Computational mutagenesis of a nanobody against a winged helix domain from Bacteroidota

The target was a winged helix DNA-binding domain-containing protein from Bacteroidota; the sequence used may be one domain of a longer protein. Winged helix domains are compact folds that often bind DNA.

Target sequence: MFKDLNPILHSQLRLTIISFLVSNGKSDFNKLKEISNATSGNISVQLKKLEKVNYISITKGFLNNYQHTSIEITKDGIDAFEEYVNAIKQYLK

The site combined two loop stretches with helical surface. One loop ran from D4 to I8 and offered both nonpolar and polar groups. K52 and V53 lay in a helix that led into the loop residues N54 and Y55. A further helical stretch carried D76, D79, A80, E82 and E83, and so was strongly acidic, although K75 sat beside it.

The binder was a nanobody of 114 residues, numbered sequentially along the chain rather than by an antibody scheme.

Starting binder sequence: QVQLVESGGGLVQAEGSLRLSCLVSGDVSSILEMGWYRQAPGKQREFVARILFSGTISYADSVRGRFTISKDNSKKTLYLQMGSLQPEDTAVYYCRLVSDDQYWGQGTQVTVSS

The predicted pose of the binder on its target:
Amino acid sequence: MFKDLNPILHSQLRLTIISFLVSNGKSDFNKLKEISNATSGNISVQLKKLEKVNYISITKGFLNNYQHTSIEITKDGIDAFEEYVNAIKQYLK
Amino acid sequence: QVQLVESGGGLVQAEGSLRLSCLVSGDVSSILEMGWYRQAPGKQREFVARILFSGTISYADSVRGRFTISKDNSKKTLYLQMGSLQPEDTAVYYCRLVSDDQYWGQGTQVTVSS
Repeated sequence: MFKDLNPILHSQLRLTIISFLVSNGKSDFNKLKEISNATSGNISVQLKKLEKVNYISITKGFLNNYQHTSIEITKDGIDAFEEYVNAIKQYLK
Repeated sequence: QVQLVESGGGLVQAEGSLRLSCLVSGDVSSILEMGWYRQAPGKQREFVARILFSGTISYADSVRGRFTISKDNSKKTLYLQMGSLQPEDTAVYYCRLVSDDQYWGQGTQVTVSS
């Protein structure tokens, strides 16, 4: 039986972000933009979607008078990613 | 406008049982999680039990074997059957629903006396 896929994670960009964060625990805005090859605006929108459901935690501040945005995966995010991975296995032969 | 209303809390003696209900109202698409959390006085809110998008059920270690989570989609209701209750289970119990955002109920008080 094919399982439904979590629509928050069924997005190339959001899946990329979550997958990277699961491996690294935390990151920052510029690193996520680099690894995803996406625009700043698009990353910002996707991060907000992930934050609203508590899959990530976003902390904004300043480093040497420049804005710095730190992003960390939550336990909810880790568990959701693992669930997504298990669901996608039903689409493999 | 998703609203969650918990009920079924109250005072019960140790080793007793209670069944909590959480009625979901409003239009909800793509439910990612329905769960129960609790907060005792002076403590942080903690996870109790949840049903994930896949149907996977998880319990906190402290309640495993004593509590059972279930849902009735036709009644749009989430349940928590609590058995073998102990004084340390005393808390306000909150229903949580995750979809495109997080939604919380106002909570229902559970008090377990010796």

In the starting model, binder residues L32 (CDR1) and F53 (CDR2) covered the target's D4–I8 loop. R50, L52 and S54 (CDR2) faced the acidic helix, and R96, V98, D101 and Q102 (CDR3) reached D76 and the K52–N54 segment. Each round tested one mutation on the running best. Structures and outcomes alike were computed: a structure prediction model scored each interface and thereby decided each label, with no assay involved. Whether any of these designs binds in reality is unknown.

Round 1. The mutation was L32W, in CDR1. It was strongly disfavored by the calculation, and the running best stayed unchanged. L32 had rested against N6, P7 and I8 of the target loop. With W32 the model gave no reliable placement, so no new contacts could be read. A plausible reason is size: tryptophan is much bulkier than leucine and may not have fitted the space beside this loop.

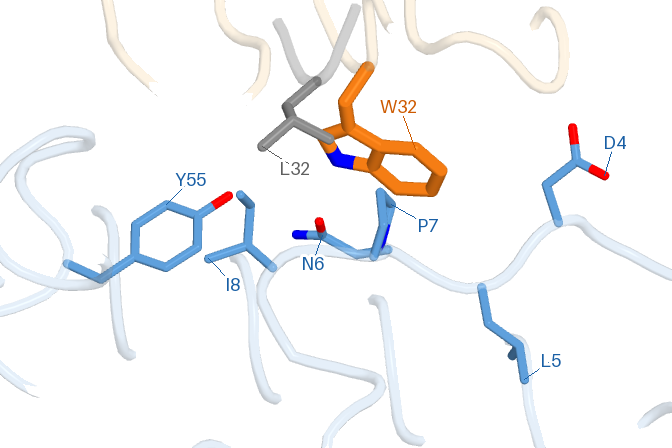
Close-up of L32W with target residues D4, L5, N6, P7, I8 and Y55; the old side chain is gray, the new one orange and the target's residues blue. These views use one predicted model apiece and draw its polar contacts as dashes; some don't hold up in repeat predictions, and the text doesn't count them.

Round 2. D101Y, in CDR3, came next. The mutant underperformed in silico and was not carried forward. D101 had touched the target's K52 and formed a salt bridge with it, an acid meeting a base. The interface of Y101 was not predicted with confidence. The loss probably reflects the exchange of a small, negatively charged side chain for a large, uncharged aromatic one next to a lysine.

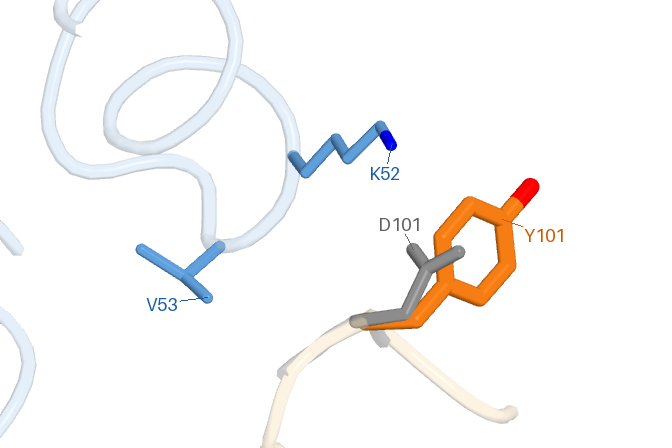
Close-up of D101Y with target residues K52 and V53.

Round 3. In CDR2, R50H was tested. The calculation rated it level with the running best, which was retained. R50 had made salt bridges with D76 and D79 while lying near the like-charged K75. H50 kept only its contact with D79. Elsewhere, R96 gained a side-chain hydrogen bond to the backbone of V53, whereas F53 lost N6 and P7, and Q102 lost V53. The contacts do not explain why losing two salt bridges cost so little here.

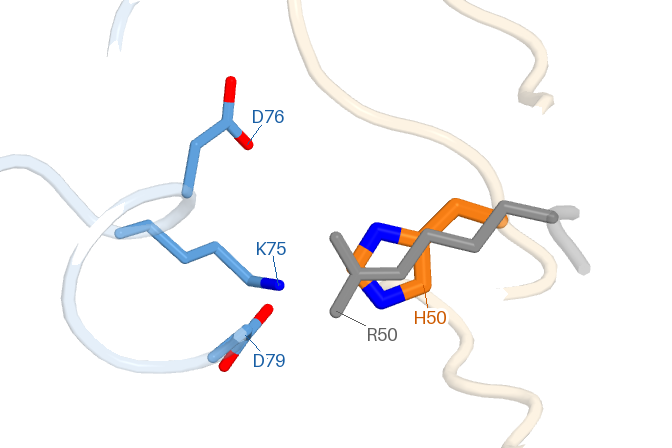
Close-up of R50H with target residues K75, D76 and D79.

Round 4. The mutation Q102P altered the end of CDR3. It underperformed in silico by a wide margin and was dropped. The Q102 side chain had hydrogen-bonded to the backbone of target residue K52 and lain against V53 and N54. No dependable pose was obtained for P102. Proline's side chain cannot form a hydrogen bond, which may account for part of the loss.

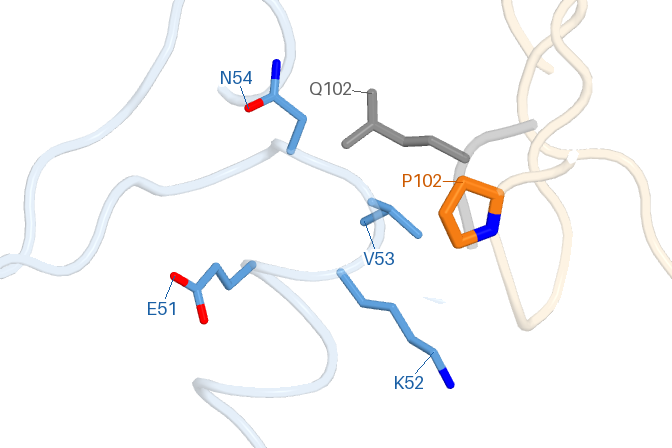
Close-up of Q102P with target residues E51, K52, V53 and N54.

Round 5. L52Q replaced a nonpolar CDR2 residue with a polar one. The calculation disfavored it, and L52 was kept. Both side chains touched E83 on the target helix. In the mutant, R96 gained a hydrogen bond to the V53 backbone, E33 was no longer close to the like-charged D76, and F53 lost P7. Since the local contact survived, the listed contacts explain the result only partly; glutamine's polarity may have suited this position less well than leucine's nonpolar surface.

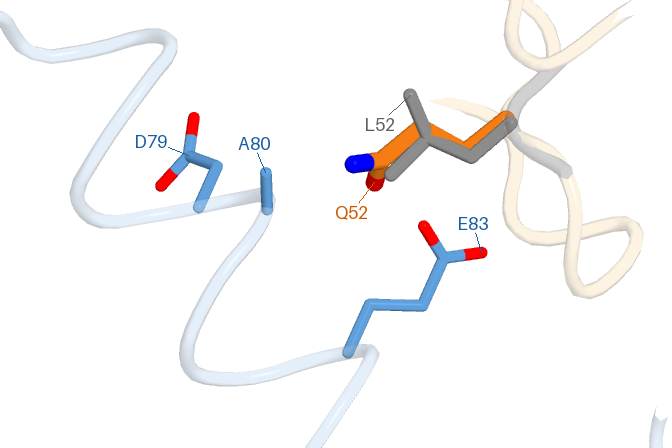
Close-up of L52Q with target residues D79, A80 and E83.

Round 6. R96N, in CDR3, removed a positive charge. It was strongly disfavored by the calculation, so R96 remained. R96 had formed a salt bridge with the target's D76. The model did not settle on a trustworthy arrangement for N96. Asparagine is shorter and uncharged, so it could not replace that ionic contact, the likeliest reason for the drop.

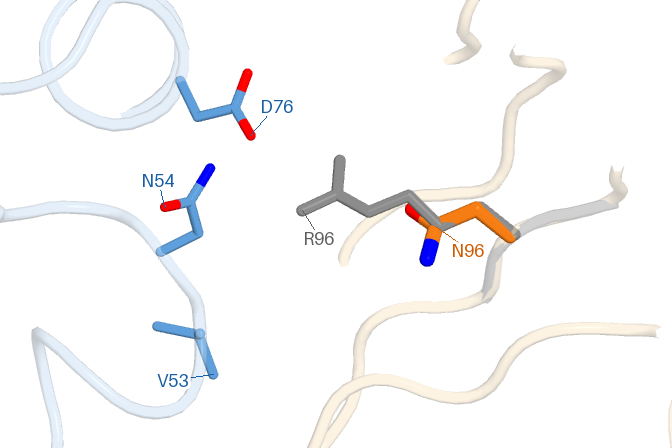
Close-up of R96N with target residues V53, N54 and D76.

Round 7. Position 32 was revisited with L32I. This mutant matched the running best in silico and was not adopted. I32 kept all the contacts of L32, with N6, P7 and I8. Q102, however, lost its hydrogen bond to the K52 backbone and its contact with V53. The neutral result probably reflects how alike the two side chains are, both nonpolar and of the same size, in contrast to the much larger tryptophan of round 1.

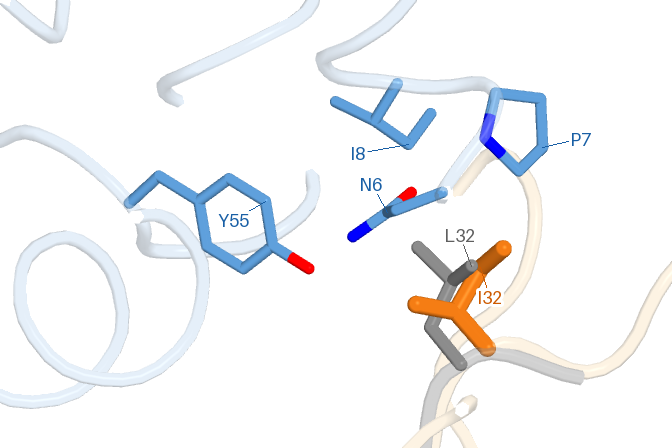
Close-up of L32I with target residues N6, P7, I8 and Y55.

Round 8. Q102R put a positive charge at the position tested in round 4. It, too, fell far short of the running best in silico and was discarded. Q102 had bonded to the K52 backbone and touched V53 and N54; R102 had no confidently predicted contacts. Unlike proline, arginine can form hydrogen bonds, but it is larger than glutamine and would have brought a second positive charge near K52, which may have been unfavorable.

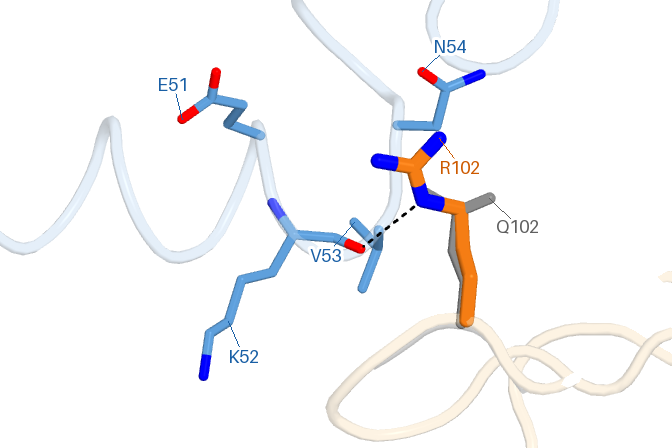
Close-up of Q102R with target residues E51, K52, V53 and N54.

Round 9. S58K, in CDR2, was favored by the calculation and became the new running best. S58 had made no steady contact with the target. K58 lay against D79 and formed a salt bridge with it. In addition, E33 gained a hydrogen bond to Y55, L52 reached D79, and the S54 side chain exchanged its bond to E83 for one to the D4 backbone. L32 lost N6, and R50 lost its packing against D79 but not its salt bridge. The simplest inference is that a positive charge suited this acidic helix.

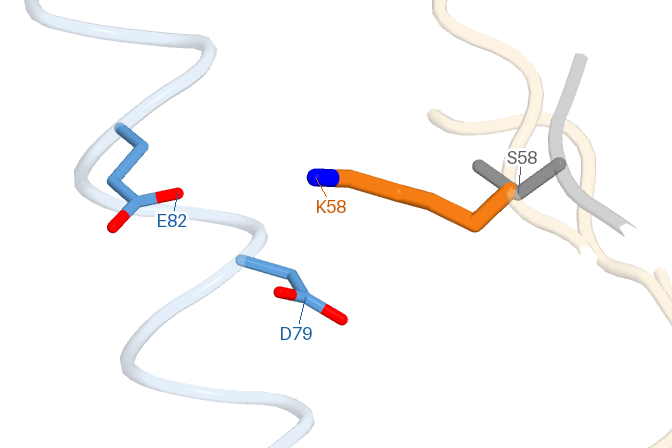
Close-up of S58K with target residues D79 and E82.

Round 10. On the updated design, R50Y was tried. It was strongly disfavored by the calculation, and R50 was kept. R50 had contacted D76 and made salt bridges with D76 and D79. Y50 instead hydrogen-bonded to K75 and D79 and lay against D79. F47 gained K75 and S54 regained E83, but E33 lost its bond to Y55, S54 its bond to the D4 backbone, and G55 its backbone bond to E83. Tyrosine offers hydrogen bonds but no positive charge, probably a poor exchange between two aspartates.

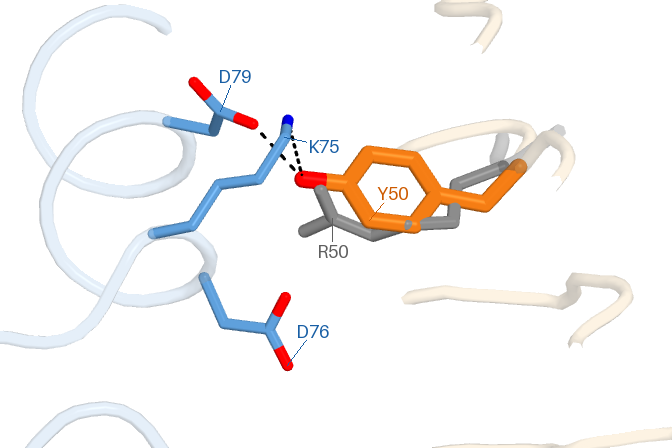
Close-up of R50Y with target residues K75, D76 and D79.

Round 11. E33W, in CDR1, underperformed in silico by a large margin and was rejected. E33 had hydrogen-bonded to Y55, although it also sat near D76, another acid. Removing the negative charge might have relieved that repulsion, yet W33 yielded no interface the model could place with confidence. The far greater bulk of tryptophan is a possible cause.

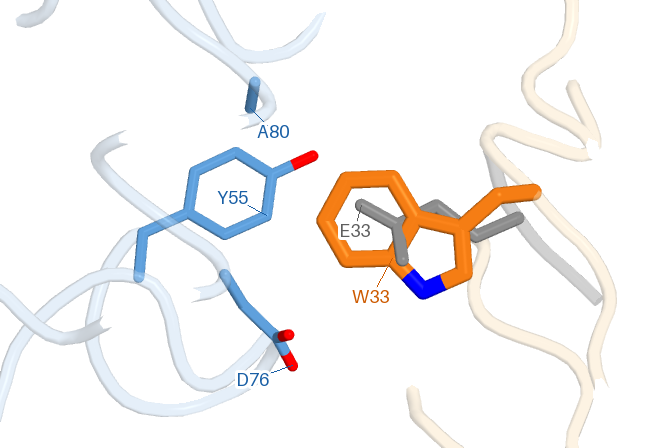
Close-up of E33W with target residues Y55, D76 and A80.

Round 12. The mutation S99M, in CDR3, outperformed the running best in silico and replaced it. S99 had been only marginally in contact with V53, and M99 was no closer. The one recorded gain lay elsewhere, where E33 now packed against Y55. These contacts do not explain the improvement, and it would be unsafe to credit methionine with a direct hold on the target.

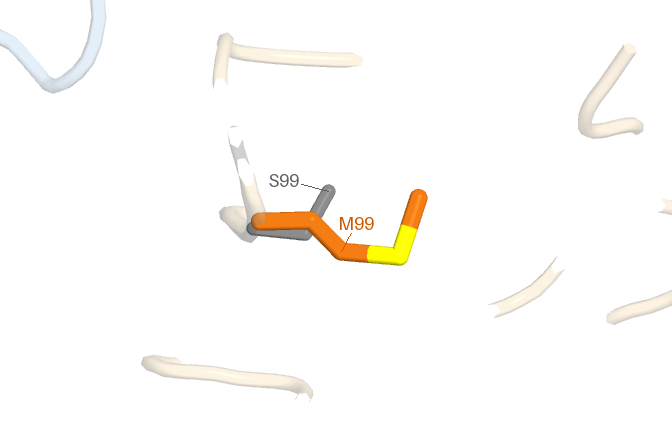
Close-up of S99M; no target residue is close enough to be drawn.

Round 13. R50Y was repeated, now alongside M99. Again the calculation disfavored it, this time plainly rather than strongly, and R50 stayed. Y50 hydrogen-bonded to both D76 and D79 and touched D76, but the salt bridges were gone. L32 gained V53, F47 gained K75 and S54 gained E83, while E33 lost Y55 and S54 lost the D4 backbone. Even with hydrogen bonds to both aspartates, the uncharged tyrosine apparently did not make up for arginine's charge.

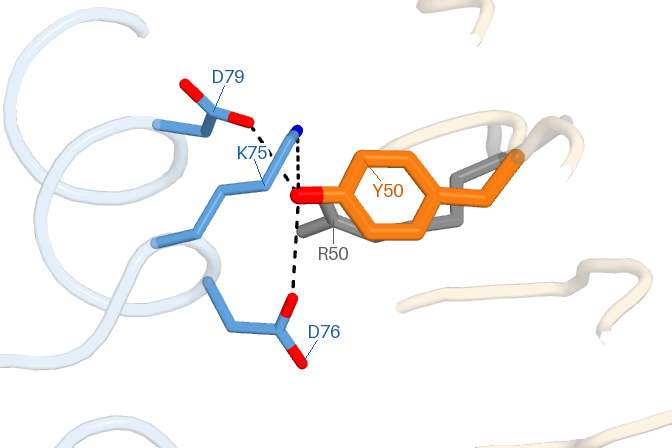
Close-up of R50Y with target residues K75, D76 and D79.

Round 14. D101S gave no meaningful change in silico, and the running best was retained. D101 had rested against K52; S101 grazed K52 and V53. Q102 gained a backbone-to-backbone hydrogen bond with K52, while E33 lost Y55 and G55 lost its backbone bond to E83. Serine, unlike the tyrosine of round 2, is small, which may be why it was tolerated even without the negative charge.

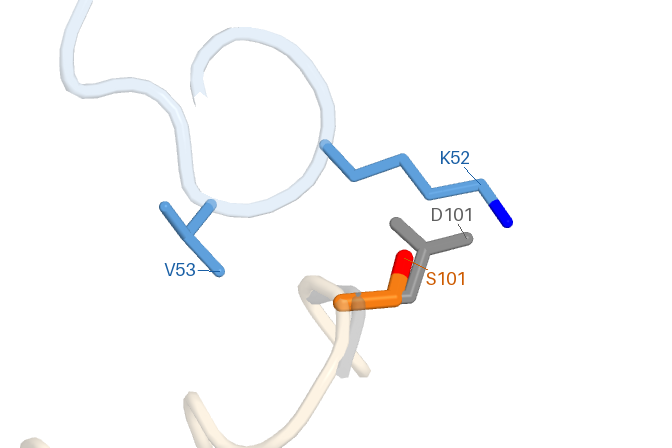
Close-up of D101S with target residues K52 and V53.

Round 15. S54G, in CDR2, was favored by the calculation and was carried forward as the running best. S54 had used its side chain to bond the D4 backbone, and its own backbone to bond E83, which it also touched. G54 kept only the backbone bond to E83, and the neighboring F53 lost its own. Glycine has no side chain to replace the lost contacts, so the tally does not explain the gain; it shows only that the serine side chain was dispensable in the model.

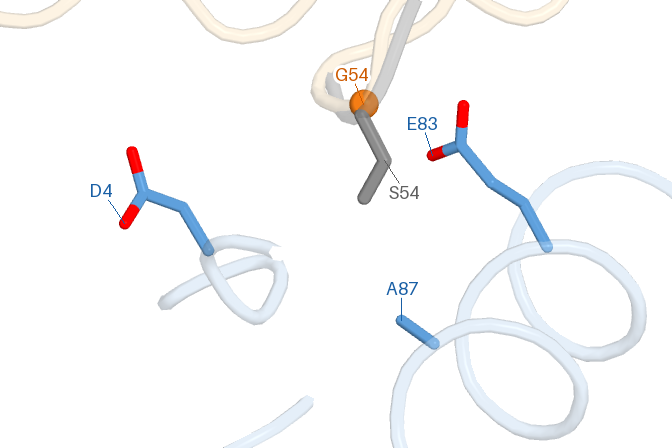
Close-up of S54G with target residues D4, E83 and A87.

Round 16. S30V, in CDR1, scored on a par with the running best and was not adopted. S30 had made no steady contact with the target, and V30 did little more than brush P7. Q102 also gained contact with N54. So slight a local change probably offered too little new nonpolar contact to matter.

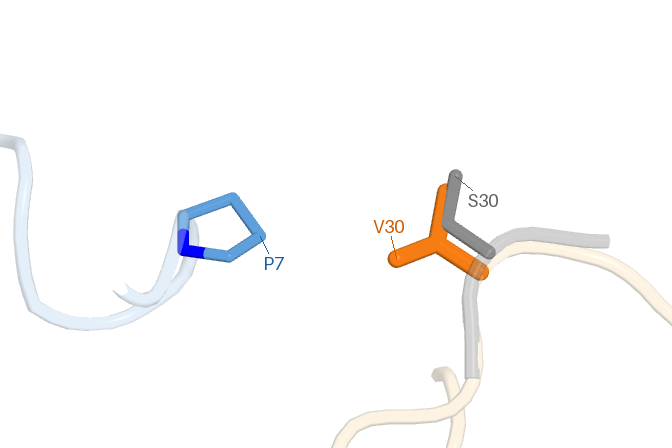
Close-up of S30V with target residue P7.

Round 17. R50E reversed the charge at position 50. It was disfavored by the calculation, and R50 remained in place. R50's salt bridges with D76 and D79 disappeared. E50 paired with K75 instead, but lay close to both aspartates. Q102 gained N54 and lost its bond to the K52 backbone, and E33 lost Y55. Repulsion between like charges probably outweighed the new pairing with K75.

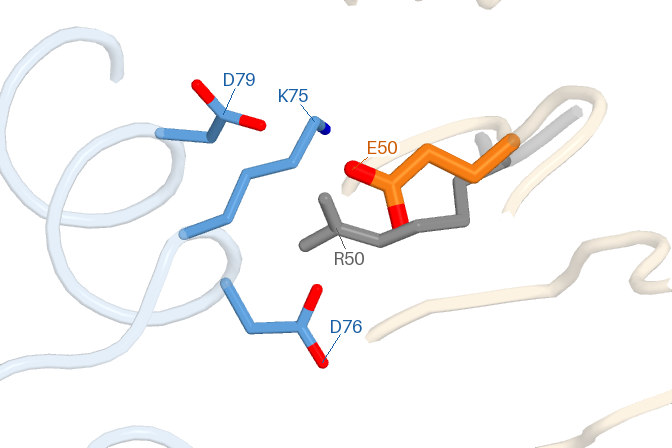
Close-up of R50E with target residues K75, D76 and D79.

The overall best design was therefore the one adopted in round 15, carrying S58K + S99M + S54G. The calculation placed it far above the starting design, with a confidently predicted interface.

Final binder sequence: QVQLVESGGGLVQAEGSLRLSCLVSGDVSSILEMGWYRQAPGKQREFVARILFGGTIKYADSVRGRFTISKDNSKKTLYLQMGSLQPEDTAVYYCRLVMDDQYWGQGTQVTVSS

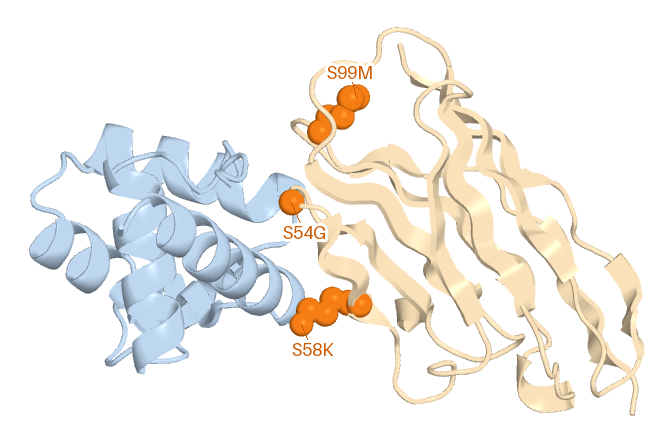
The whole final complex, with the target pale blue, the binder pale orange and the side chains that differ from the start shown as orange spheres.

What this target wants from a binder, as far as the predictions show, is positive charge against its acidic helix. R96 paired with D76, and its replacement by asparagine was costly. K58 paired with D79 and was favored over serine. At position 50, arginine was preferred to tyrosine and glutamate, although histidine was rated equal in the original background, before K58 was present.

Beside the D4–I8 loop, the predictions favor a nonpolar side chain of moderate size at position 32: leucine and isoleucine were equivalent, and tryptophan was not accepted. F53 covered the same loop but was never varied. Leucine was preferred to glutamine at position 52, facing E83. E33 is best kept over tryptophan, the only alternative tried there.

Near K52 and V53, glutamine is the safest choice at position 102, since proline and arginine both fared badly. Its exact hydrogen bond may matter less, because L32I lost that bond without penalty. Position 101 accepted aspartate or serine but not tyrosine. Glycine at position 54 and methionine at position 99 were favored for reasons the contacts leave open, so neither should be read as a general rule. The main things to avoid are negative charge facing D76 and D79, and large aromatic side chains at positions 32, 33 and 101.